# Designing a nanobody against BglJ

The target was BglJ, a DNA-binding transcriptional activator from the Klebsiella/Raoultella group.

Target sequence: MDKRNEAQRIAVVEQCVMTETALRFILNDRDNENTCVHFFKDVQSLAQALNIRHVTAIIFSLSGHRQPRLESLLFFQEIAYTHPDVLRIIMANSRGERDLITQLVPFHLHGVLNKASGRETLQEQLFRLLAQQMPPIDEPCRRKVLHGHRLSSIEQAILRYIACGYSLSEIAVQLDRDIKTIRAHKYNAMLRLGISSALGLLSAADILIHLPPPCGKDAAGAGIA

Starting nanobody (VHH): QVQLVESGGGLVQPGGSLRLSCAASGSFRSFNGTGWYRQAPGEQRESVASMGNFFSPKYADSVKGRFTISRDNAKNTVALQMNSLKPEDTAVYYCHALAMFDGLRRDYWGQGTQVTVSS

Folding the sequences together gives this model.
């Protein structure tokens, strides 16, 4: 790594005092004199600070609640446009949440970590990301993420309708497809996302409904209130 | 397909006020930015005001202090309050939304609403 590292200024959004305390130990356990860590309770206070201070990385520690999760994703979507050089890291509450965010979010995140990992594993992953020592991006692996894990337009539409409370028969009417076809697409979407339960499916649909569809007019009919 | 529909334009005396509103078929929170542009006859379309979800709105210098952009997420509308209007504010005003997906920029425009400030 280049010895010309500027001072790292890391912003952490974390609502829970106990988790904040743990993160302070993790981030300071390998403290270099060039690292400064600031904690924020919410994205609004961080946004105000960004008006007057530069940061090199933002870590969003999810609370497990729906609304703060959605707000963090919208925030990072805006940061990806307004502050593209800032590292964007999410700490999810479970492996399932990490996997869904990784697969469904339509903008670049530099890391999505699982808070349920052991302390040493989480610390190692965080320091690797913060030092900008990311694993080499494998072209087949990146293509698999974009092609093998991304849902098709119809799969996304079905999930958006499910998030809005439509039954499969209602979705079949809306999309002018027979119900057997809708059921097959639902099943294939669940396989791609690695989910096996109705609650998991609703969580995935909820993430999708609050982000704009990727480029394309096919999802216009799935635009739900 | 995202649709943006403006309302609130019209004829007003110099020094008067108008409030423009824009309704969308998709959620304004889902965009990287929303705002208002205007185009006067014979001129290029210019940004008037813009806002995101989290950072302070931006304004053209010519309207600072007179115009205020706001967003009502519950009603899913974006408004432009225009005070102390001048004849040079005469233009067609367009609602605008910006999405960035995987580095690709997409712009969405309304049909425009005429604002005329007659001296």
């Amino acid at each position: 790594m280049d010895k010309r590292n500027e001072a790292q200024r890391i912003a952490v959004v974390e609502q829970c005092v106990m988790t904040e305390t743990a993160l302070r130990f993790i981030l300071n356990d390998r403290d270099n004199e060039n690292t400064c860590v600031h904690f924020f309770k919410d994205v609004q206070s961080l946004a105000q600070a960004l008006n007057i201070r530069h940061v090199t990385a933002i870590i969003f520690s999810l609370s497990g609640h729906r609304q703060p999760r959605l707000e963090s994703l919208l925030f990072f979507q805006e940061i990806a446009y307004t502050h593209p050089d800032v590292l964007r890291i999410i700490m999810a509450n479970s492996r399932g949440e990490r996997d869904l965010i990784t697969q469904l979010v339509p903008f670049h995140l530099h890391g999505v970590l699982n808070k349920a990992s052991g302390r040493e594993t989480l610390q190692e992953q965080l320091f690797r990301l913060l030092a900008q020592q990311m694993p080499p991006i494998d072209e087949p692996c990146r293509r698999k993420v974009l092609h093998g894990h991304r849902l098709s337009s119809i799969e996304q539409a079905i999930l958006r309708y499910i998030a809005c409370g439509y039954s499969l028969s209602e979705i079949a009417v809306q999309l002018d497809r027979d119900i057997k076809t809708i059921r097959a697409h639902k099943y294939n979407a669940m396989l791609r996302l690695g989910i096996s339960s109705a609650l998991g499916l609703l969580s995935a649909a909820d993430i999708l409904i609050h982000l704009p569809p990727p480029c394309g007019k096919d999802a216009a009919g799935a635009g739900i209130a | 397909q995202v649709q943006l529909v403006e309302s609130g334009g019209g004829l007003v005396q110099p020094g008067g006020s108008l409030r423009l509103s824009c309704a969308a078929s998709g959620s304004f929170r889902s965009f990287n930015g929303t705002g208002w542009y205007r185009q006067a006859p014979g001129e290029q379309r210019e940004s008037v005001a813009s806002m995101g979800n989290f950072f302070s709105p931006k304004y053209a210098d010519s309207v600072k202090g007179r115009f205020t952009i706001s967003r009502d997420n519950a009603k899913n509308t974006v408004a432009l309050q225009m005070n102390s209007l001048k004849p040079e504010d005469t233009a067609v005003y367009y609602c605008h939304a910006l999405a960035m997906f995987d580095g690709l920029r997409r712009d969405y425009w309304g049909q425009g609403t005429q604002v005329t400030v007659s001296s």

The site comprised the target's helical residues V43, A47, L50, N51, E71, L74, F75, Q77, E78, I79, Y81 and T82, and its loop residues H83, F107, H108, R150, H210 and P212. Numbering runs sequentially along each chain, without an antibody scheme.

All structures and binding effects here were computed, and none was measured. Each mutant carried substitutions in the nanobody and was compared with the working design, the best one up to that point.

## 1. M100V

M100 lay in CDR3 of the starting design, whose placement on the target was too uncertain to assign contacts. The M100V mutant's affinity was estimated to be close to that of the start. Its placement was no clearer, and valine was not adopted.

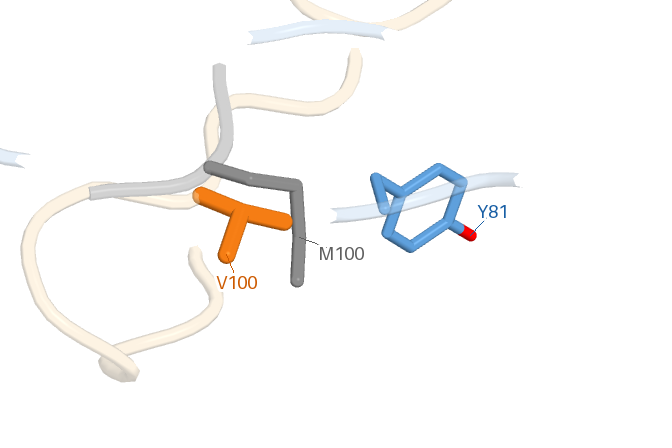
M100V near target Y81, with the old side chain gray, the new one orange and target residues blue, as in all the close-ups. These views use one predicted model apiece and draw its polar contacts as dashes; the description keeps to bonds found in a majority of the models.

## 2. F55L

F55, in CDR2, likewise had no assignable contacts. F55L was predicted to enhance affinity and became the working design.

The nanobody now had a defined position. L55 nestled against target A47, L50 and T82 and made a backbone hydrogen bond to target E78. Leucine probably fitted this largely nonpolar patch better than the bulkier, rigid phenyl ring.

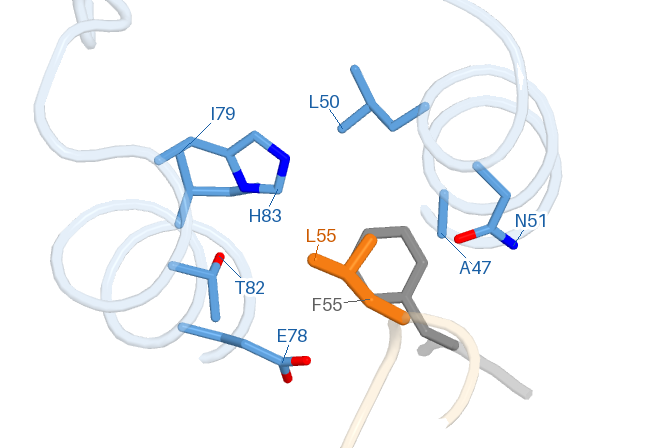
F55L among target A47, L50, E78 and T82.

## 3. N32P/F54I

N32, in CDR1, lay against target Q77 and hydrogen-bonded to it. F54, in CDR2, contacted target V43, E71, L74, F75 and E78, with a backbone hydrogen bond to E78. Under N32P/F54I, predicted binding was far worse, and the pair was discarded.

No reliable binding mode remained. Isoleucine may have covered too little of the ring's broad footprint, or proline may have distorted CDR1.

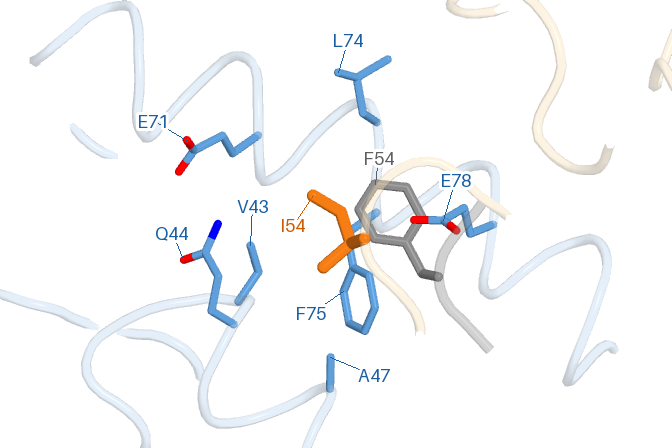
F54I beside target V43, E71, L74, F75 and E78.

## 4. N32Q/L104W

N32 hydrogen-bonded to target Q77, while L104 in CDR3 had no lasting contact. When N32Q/L104W was introduced, modelled binding held steady, and the working design stayed.

The nanobody shifted. Q32 still touched Q77 but lacked the hydrogen bond, suggesting that the bond was dispensable. W104 found no stable partner.

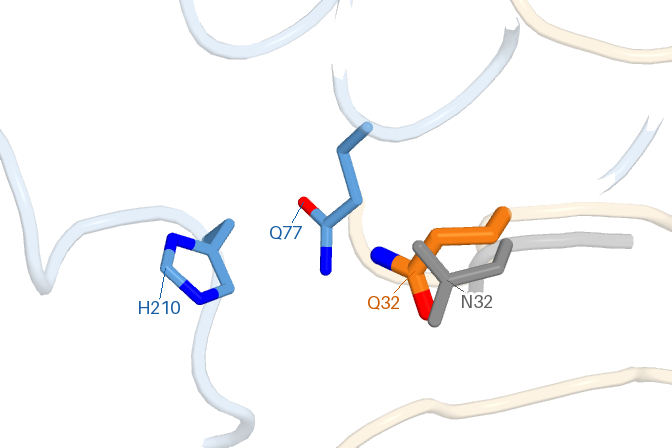
N32Q with target Q77 and H210.

## 5. F101L

F101, in CDR3, only grazed target P212. On prediction, F101L was a setback, so phenylalanine stayed.

The mutant could not be placed reliably. So light a contact did not explain the loss, though the aromatic ring may have supported the loop's shape.

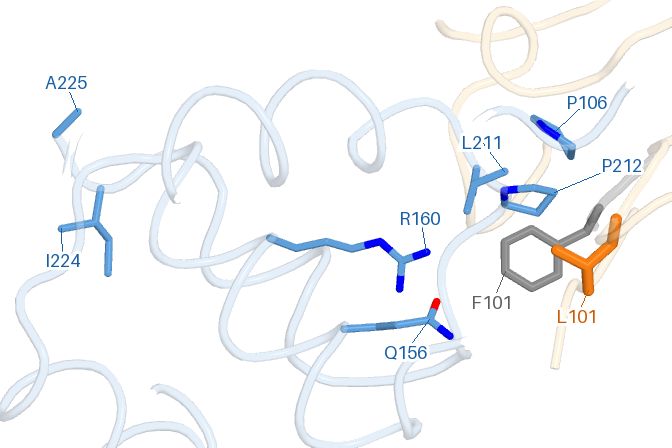
F101L near target P106, Q156, L211 and P212.

## 6. N53S/F54L/D102G

In CDR2, N53 and F54 made backbone hydrogen bonds to target E78, and F54 covered the patch around target L74 and F75. D102, in CDR3, brushed target H147 and H149. The triple mutant's affinity was estimated to be far lower than the working design's, and it was dropped.

Its position became uncertain. Once again an aliphatic residue at 54 accompanied a large loss, implicating the missing ring without isolating it.

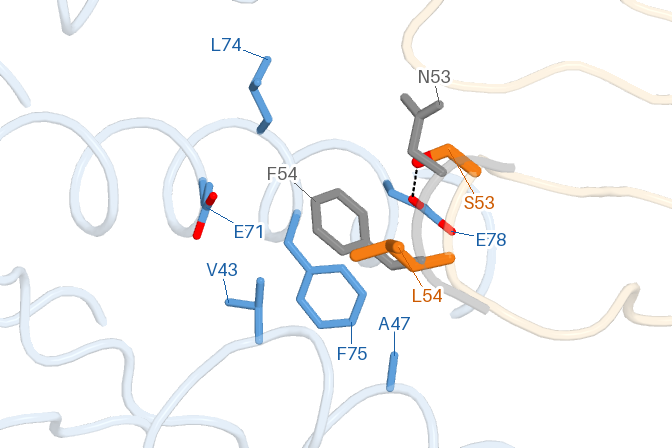
F54L and N53S facing target V43, L74, F75 and E78.

## 7. S56L/L104V/R106S

S56, in CDR2, made backbone and side-chain hydrogen bonds with target N51. The CDR3 residues L104 and R106 had no persistent partners. S56L/L104V/R106S was predicted to reduce affinity and was not kept.

In a shifted pose, L56 leaned on N51 and retained only the backbone bond, while V104 and S106 skimmed target C215. Leucine may have suited its polar neighbor poorly, but either CDR3 change could also have contributed.

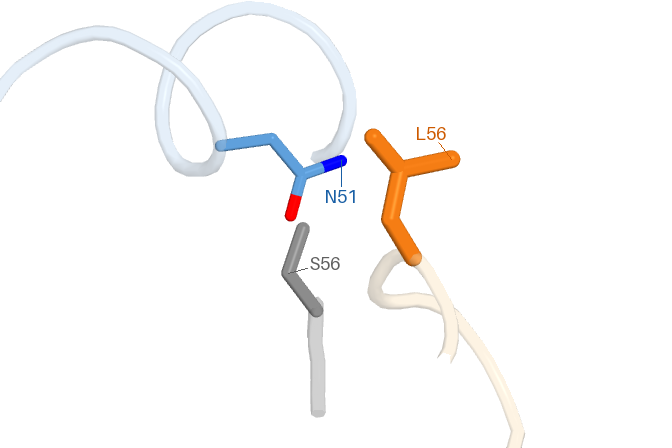
S56L next to target N51.

## 8. N32Q/R106Y

N32 was hydrogen-bonded to target Q77, and the nanobody's R106 had no regular contact. Under N32Q/R106Y, computed binding was worse, leaving the working design unchanged.

The model no longer settled on a pose. Since N32Q had been tolerated alongside L104W, suspicion fell on R106Y, although the contacts offered no mechanism.

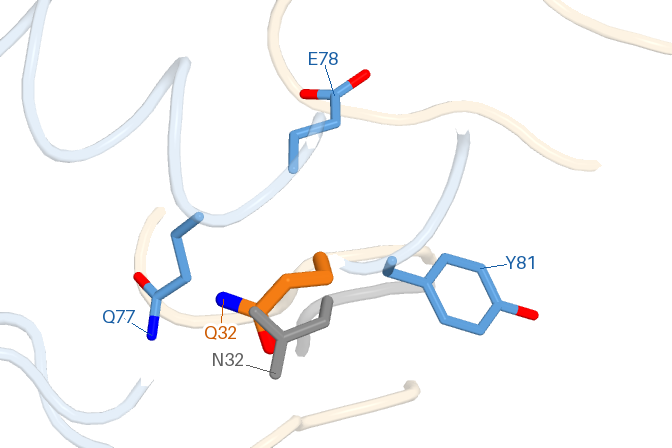
N32Q beside target Q77, E78 and Y81.

## 9. L55T/F101Y/D102N

L55 sat against target A47, L50 and T82. In CDR3, F101 lightly touched target P212, and D102 target H147 and H149. When L55T/F101Y/D102N was introduced, predicted binding declined sharply, and the mutant was set aside.

No dependable placement emerged. The shorter, more polar threonine plausibly left leucine's patch underfilled, though its effect was not separated from the others.

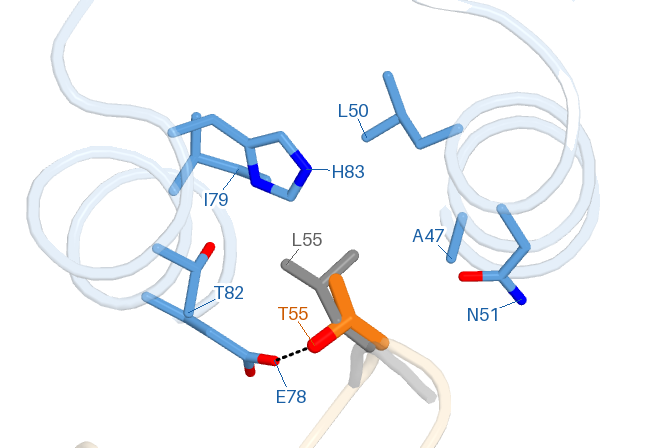
L55T among target A47, L50, E78 and T82.

## 10. N32V/S56E

Both original residues made hydrogen bonds, N32 to target Q77 and S56 to target N51. The prediction for N32V/S56E was an improvement, and both were carried forward.

The nanobody moved, and the hydrogen bonds at both positions disappeared. V32 lay against target Q77 and now also Y81, while E56 rested on N51. Nonpolar contact between valine and the tyrosine ring was a plausible source of the gain, but neither substitution was tried alone.

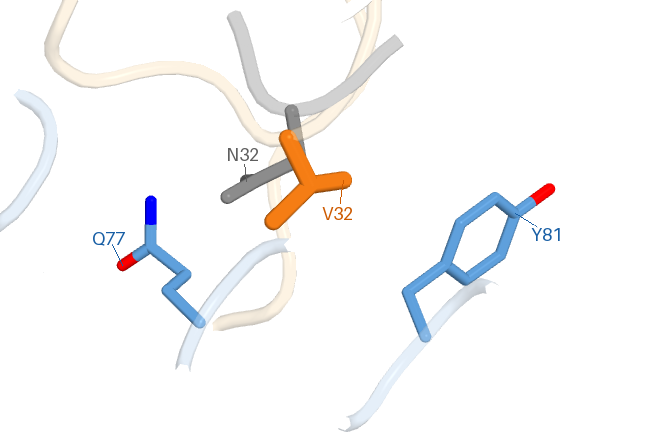
N32V with target Q77 and Y81.

## 11. V32T/D102P

V32 contacted target Q77 and Y81, and D102 now formed a salt bridge with target R150. The V32T/D102P mutant's affinity was estimated to be lower, so it was not adopted.

In the altered pose, T32 hydrogen-bonded to Q77 but lost Y81. P102 met target P106 in place of the salt bridge, and E56 gained a backbone hydrogen bond to target N51. Threonine is nearly valine's shape, so its polarity may have cost the ring contact. Proline may also have constrained CDR3.

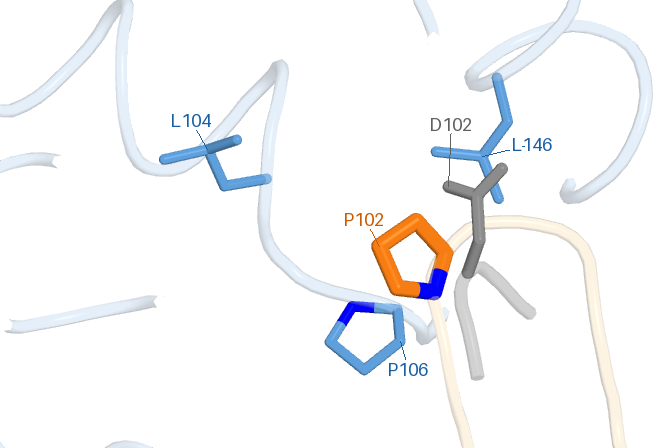
D102P near target L104, P106 and L146, with the old binder laid onto the new pose.

## 12. G26M/N53D/E56N

G26, in CDR1, grazed target P213. N53 made a backbone hydrogen bond to target E78, and E56 lay against target N51. G26M/N53D/E56N was predicted to reduce affinity and was discarded.

The pose changed, with M26 resting on P213 and N56 adding backbone and side-chain hydrogen bonds to N51. D53 kept the backbone bond but brought a negative charge near E78, and repulsion may have outweighed the added contacts.

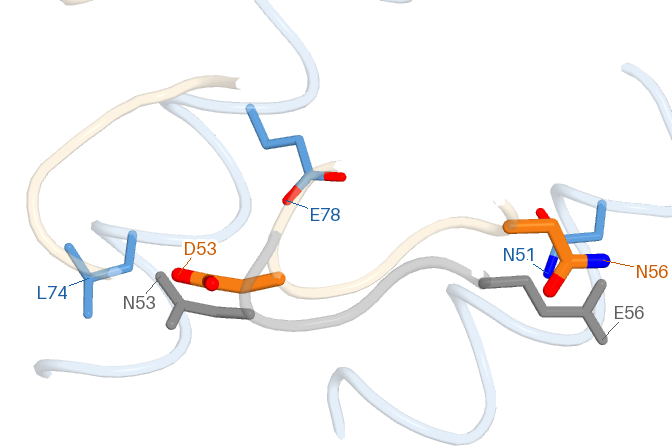
E56N and N53D with target N51, L74 and E78.

## 13. N53F/F101Y/R106I

N53 bonded through the backbone to target E78, while F101 and R106 brushed target R150 and C215, respectively. Under N53F/F101Y/R106I, modelled binding was much worse, and the working design stood.

The nanobody shifted, but F53 kept the backbone bond. Y101 hydrogen-bonded to target Q156 and contacted target P214, I106 had no lasting partner, and E56 gained a backbone bond to target N51. These contacts did not account for so large a drop.

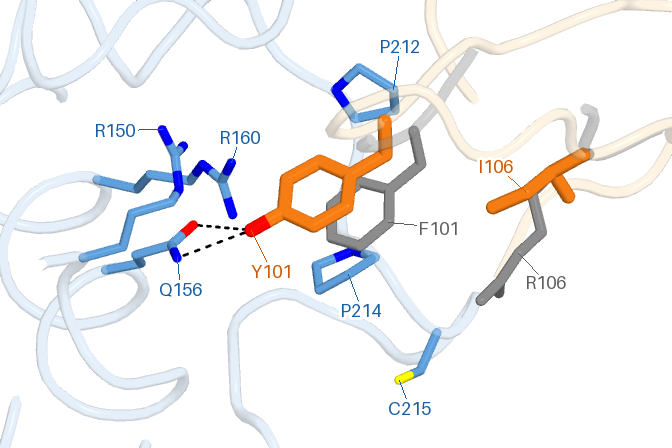
F101Y and R106I near target R150, Q156, P214 and C215.

## 14. G33S/L98V/D102G

G33, in CDR1, had no steady partner. In CDR3, L98 contacted target Y81 and D102 held the salt bridge to target R150. When G33S/L98V/D102G was introduced, predicted binding improved, making this the working design.

In the adjusted pose, both S33 and V98 lay against Y81, while G102 only skimmed target F107 and R150. Closer enclosure of the tyrosine may have helped, though the individual contributions were unresolved. The salt bridge appeared expendable, and the loss in mutant 6 could not be blamed simply on D102G.

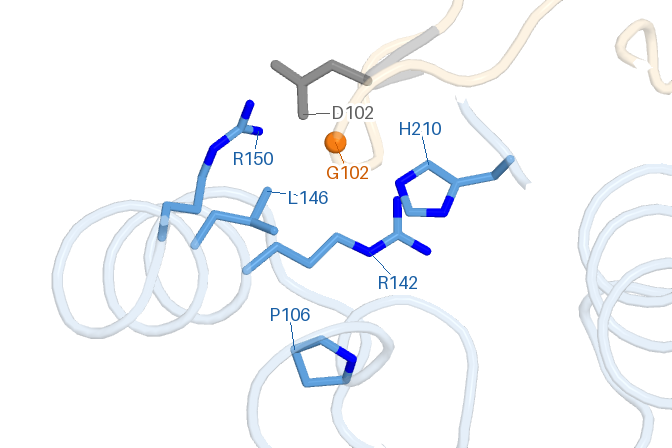
D102G near target P106, L146, R150 and H210.

## 15. G52S/G103A

G52, in CDR2, lightly touched target E78, and G103, in CDR3, brushed target F107 and H108. By prediction, G52S/G103A was a major setback, and both glycines stayed.

The nanobody was repositioned. S52 pressed against E78 and hydrogen-bonded to it, and A103 grazed target P140 and C141. L55 gained contact with E78, and F101 with target P213 and C215. Added contacts could not explain the loss, but a side chain at 52 may have crowded the closely approaching CDR2 backbone.

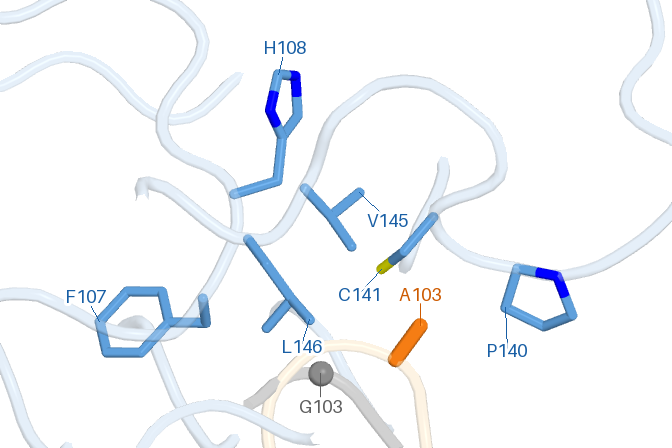
G103A near target F107, H108, P140 and C141.

## 16. F101Y/G103D

F101 grazed target H210 and P212, and G103 grazed target F107 and H108. The F101Y/G103D mutant's affinity was estimated to be close to the working design's, so nothing was carried forward.

With a shift in pose, Y101 lay against P212 and D103 against target R143. Tyrosine at 101 and a side chain at 103 could thus be tolerated together, pointing toward the accompanying substitutions in mutants 9, 13 and 15.

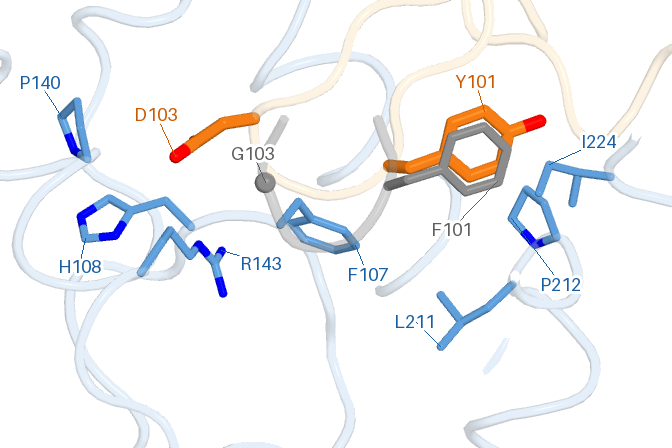
F101Y and G103D with target F107, H108, R143 and P212.

## 17. L55E

L55 contacted target A47, L50 and T82, with its backbone bonded to target E78. L55E was predicted to reduce affinity greatly, and leucine was retained.

The mutant had no trustworthy pose. Glutamate would place a charge against a largely nonpolar surface near the acidic E78, probably incurring both desolvation and repulsion.

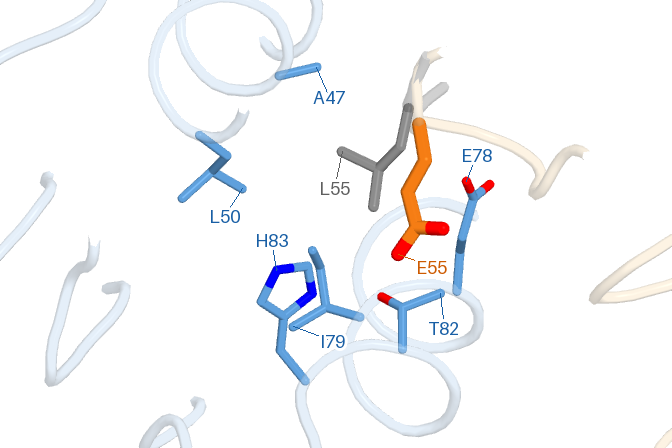
L55E near target A47, L50, E78 and T82, with the variant laid onto the earlier design's pose.

## The final design

Mutant 14 was the best overall, carrying N32V/G33S/F55L/S56E/L98V/D102G relative to the start.

Final sequence: QVQLVESGGGLVQPGGSLRLSCAASGSFRSFVSTGWYRQAPGEQRESVASMGNFLEPKYADSVKGRFTISRDNAKNTVALQMNSLKPEDTAVYYCHAVAMFGGLRRDYWGQGTQVTVSS

Its predicted binding was far better than the starting design's, with moderate confidence in the interface. In this model, V32 also reached target E78, E56 hydrogen-bonded to target N51, and S30 in CDR1 lay against target P212.

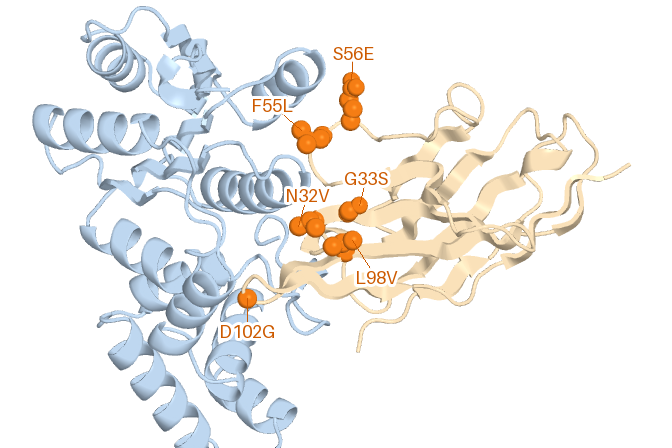
The final complex, with the target pale blue, the binder pale orange and side chains that differ from the start shown as orange spheres.

## What the predictions favor against BglJ

The predictions favored an interface centered on CDR2. Binder position 55 had the clearest preference: leucine against target A47, L50 and T82, rather than bulky phenylalanine or charged glutamate. Less directly, they favored phenylalanine at 54 across target V43, E71, L74, F75 and E78, with glycine at 52 and asparagine at 53. The backbone at 53 to 55 hydrogen-bonded to E78, and glutamate at 56 met target N51.

Target Y81 provided a second anchor, surrounded by compact binder side chains: valine at 32, serine at 33 and valine at 98. These arrived in combinations, so their separate value remained uncertain. The CDR3 tip was more peripheral, with an aromatic residue preferred at 101 and no evident need for a salt bridge to target R150.

The predictions argued against replacing the ring at 54 with an aliphatic side chain, making 55 polar, or putting negative charge at 53 or 55 near target E78. Extra hydrogen bonds were a poor guide, since several mutants gained them while losing predicted affinity.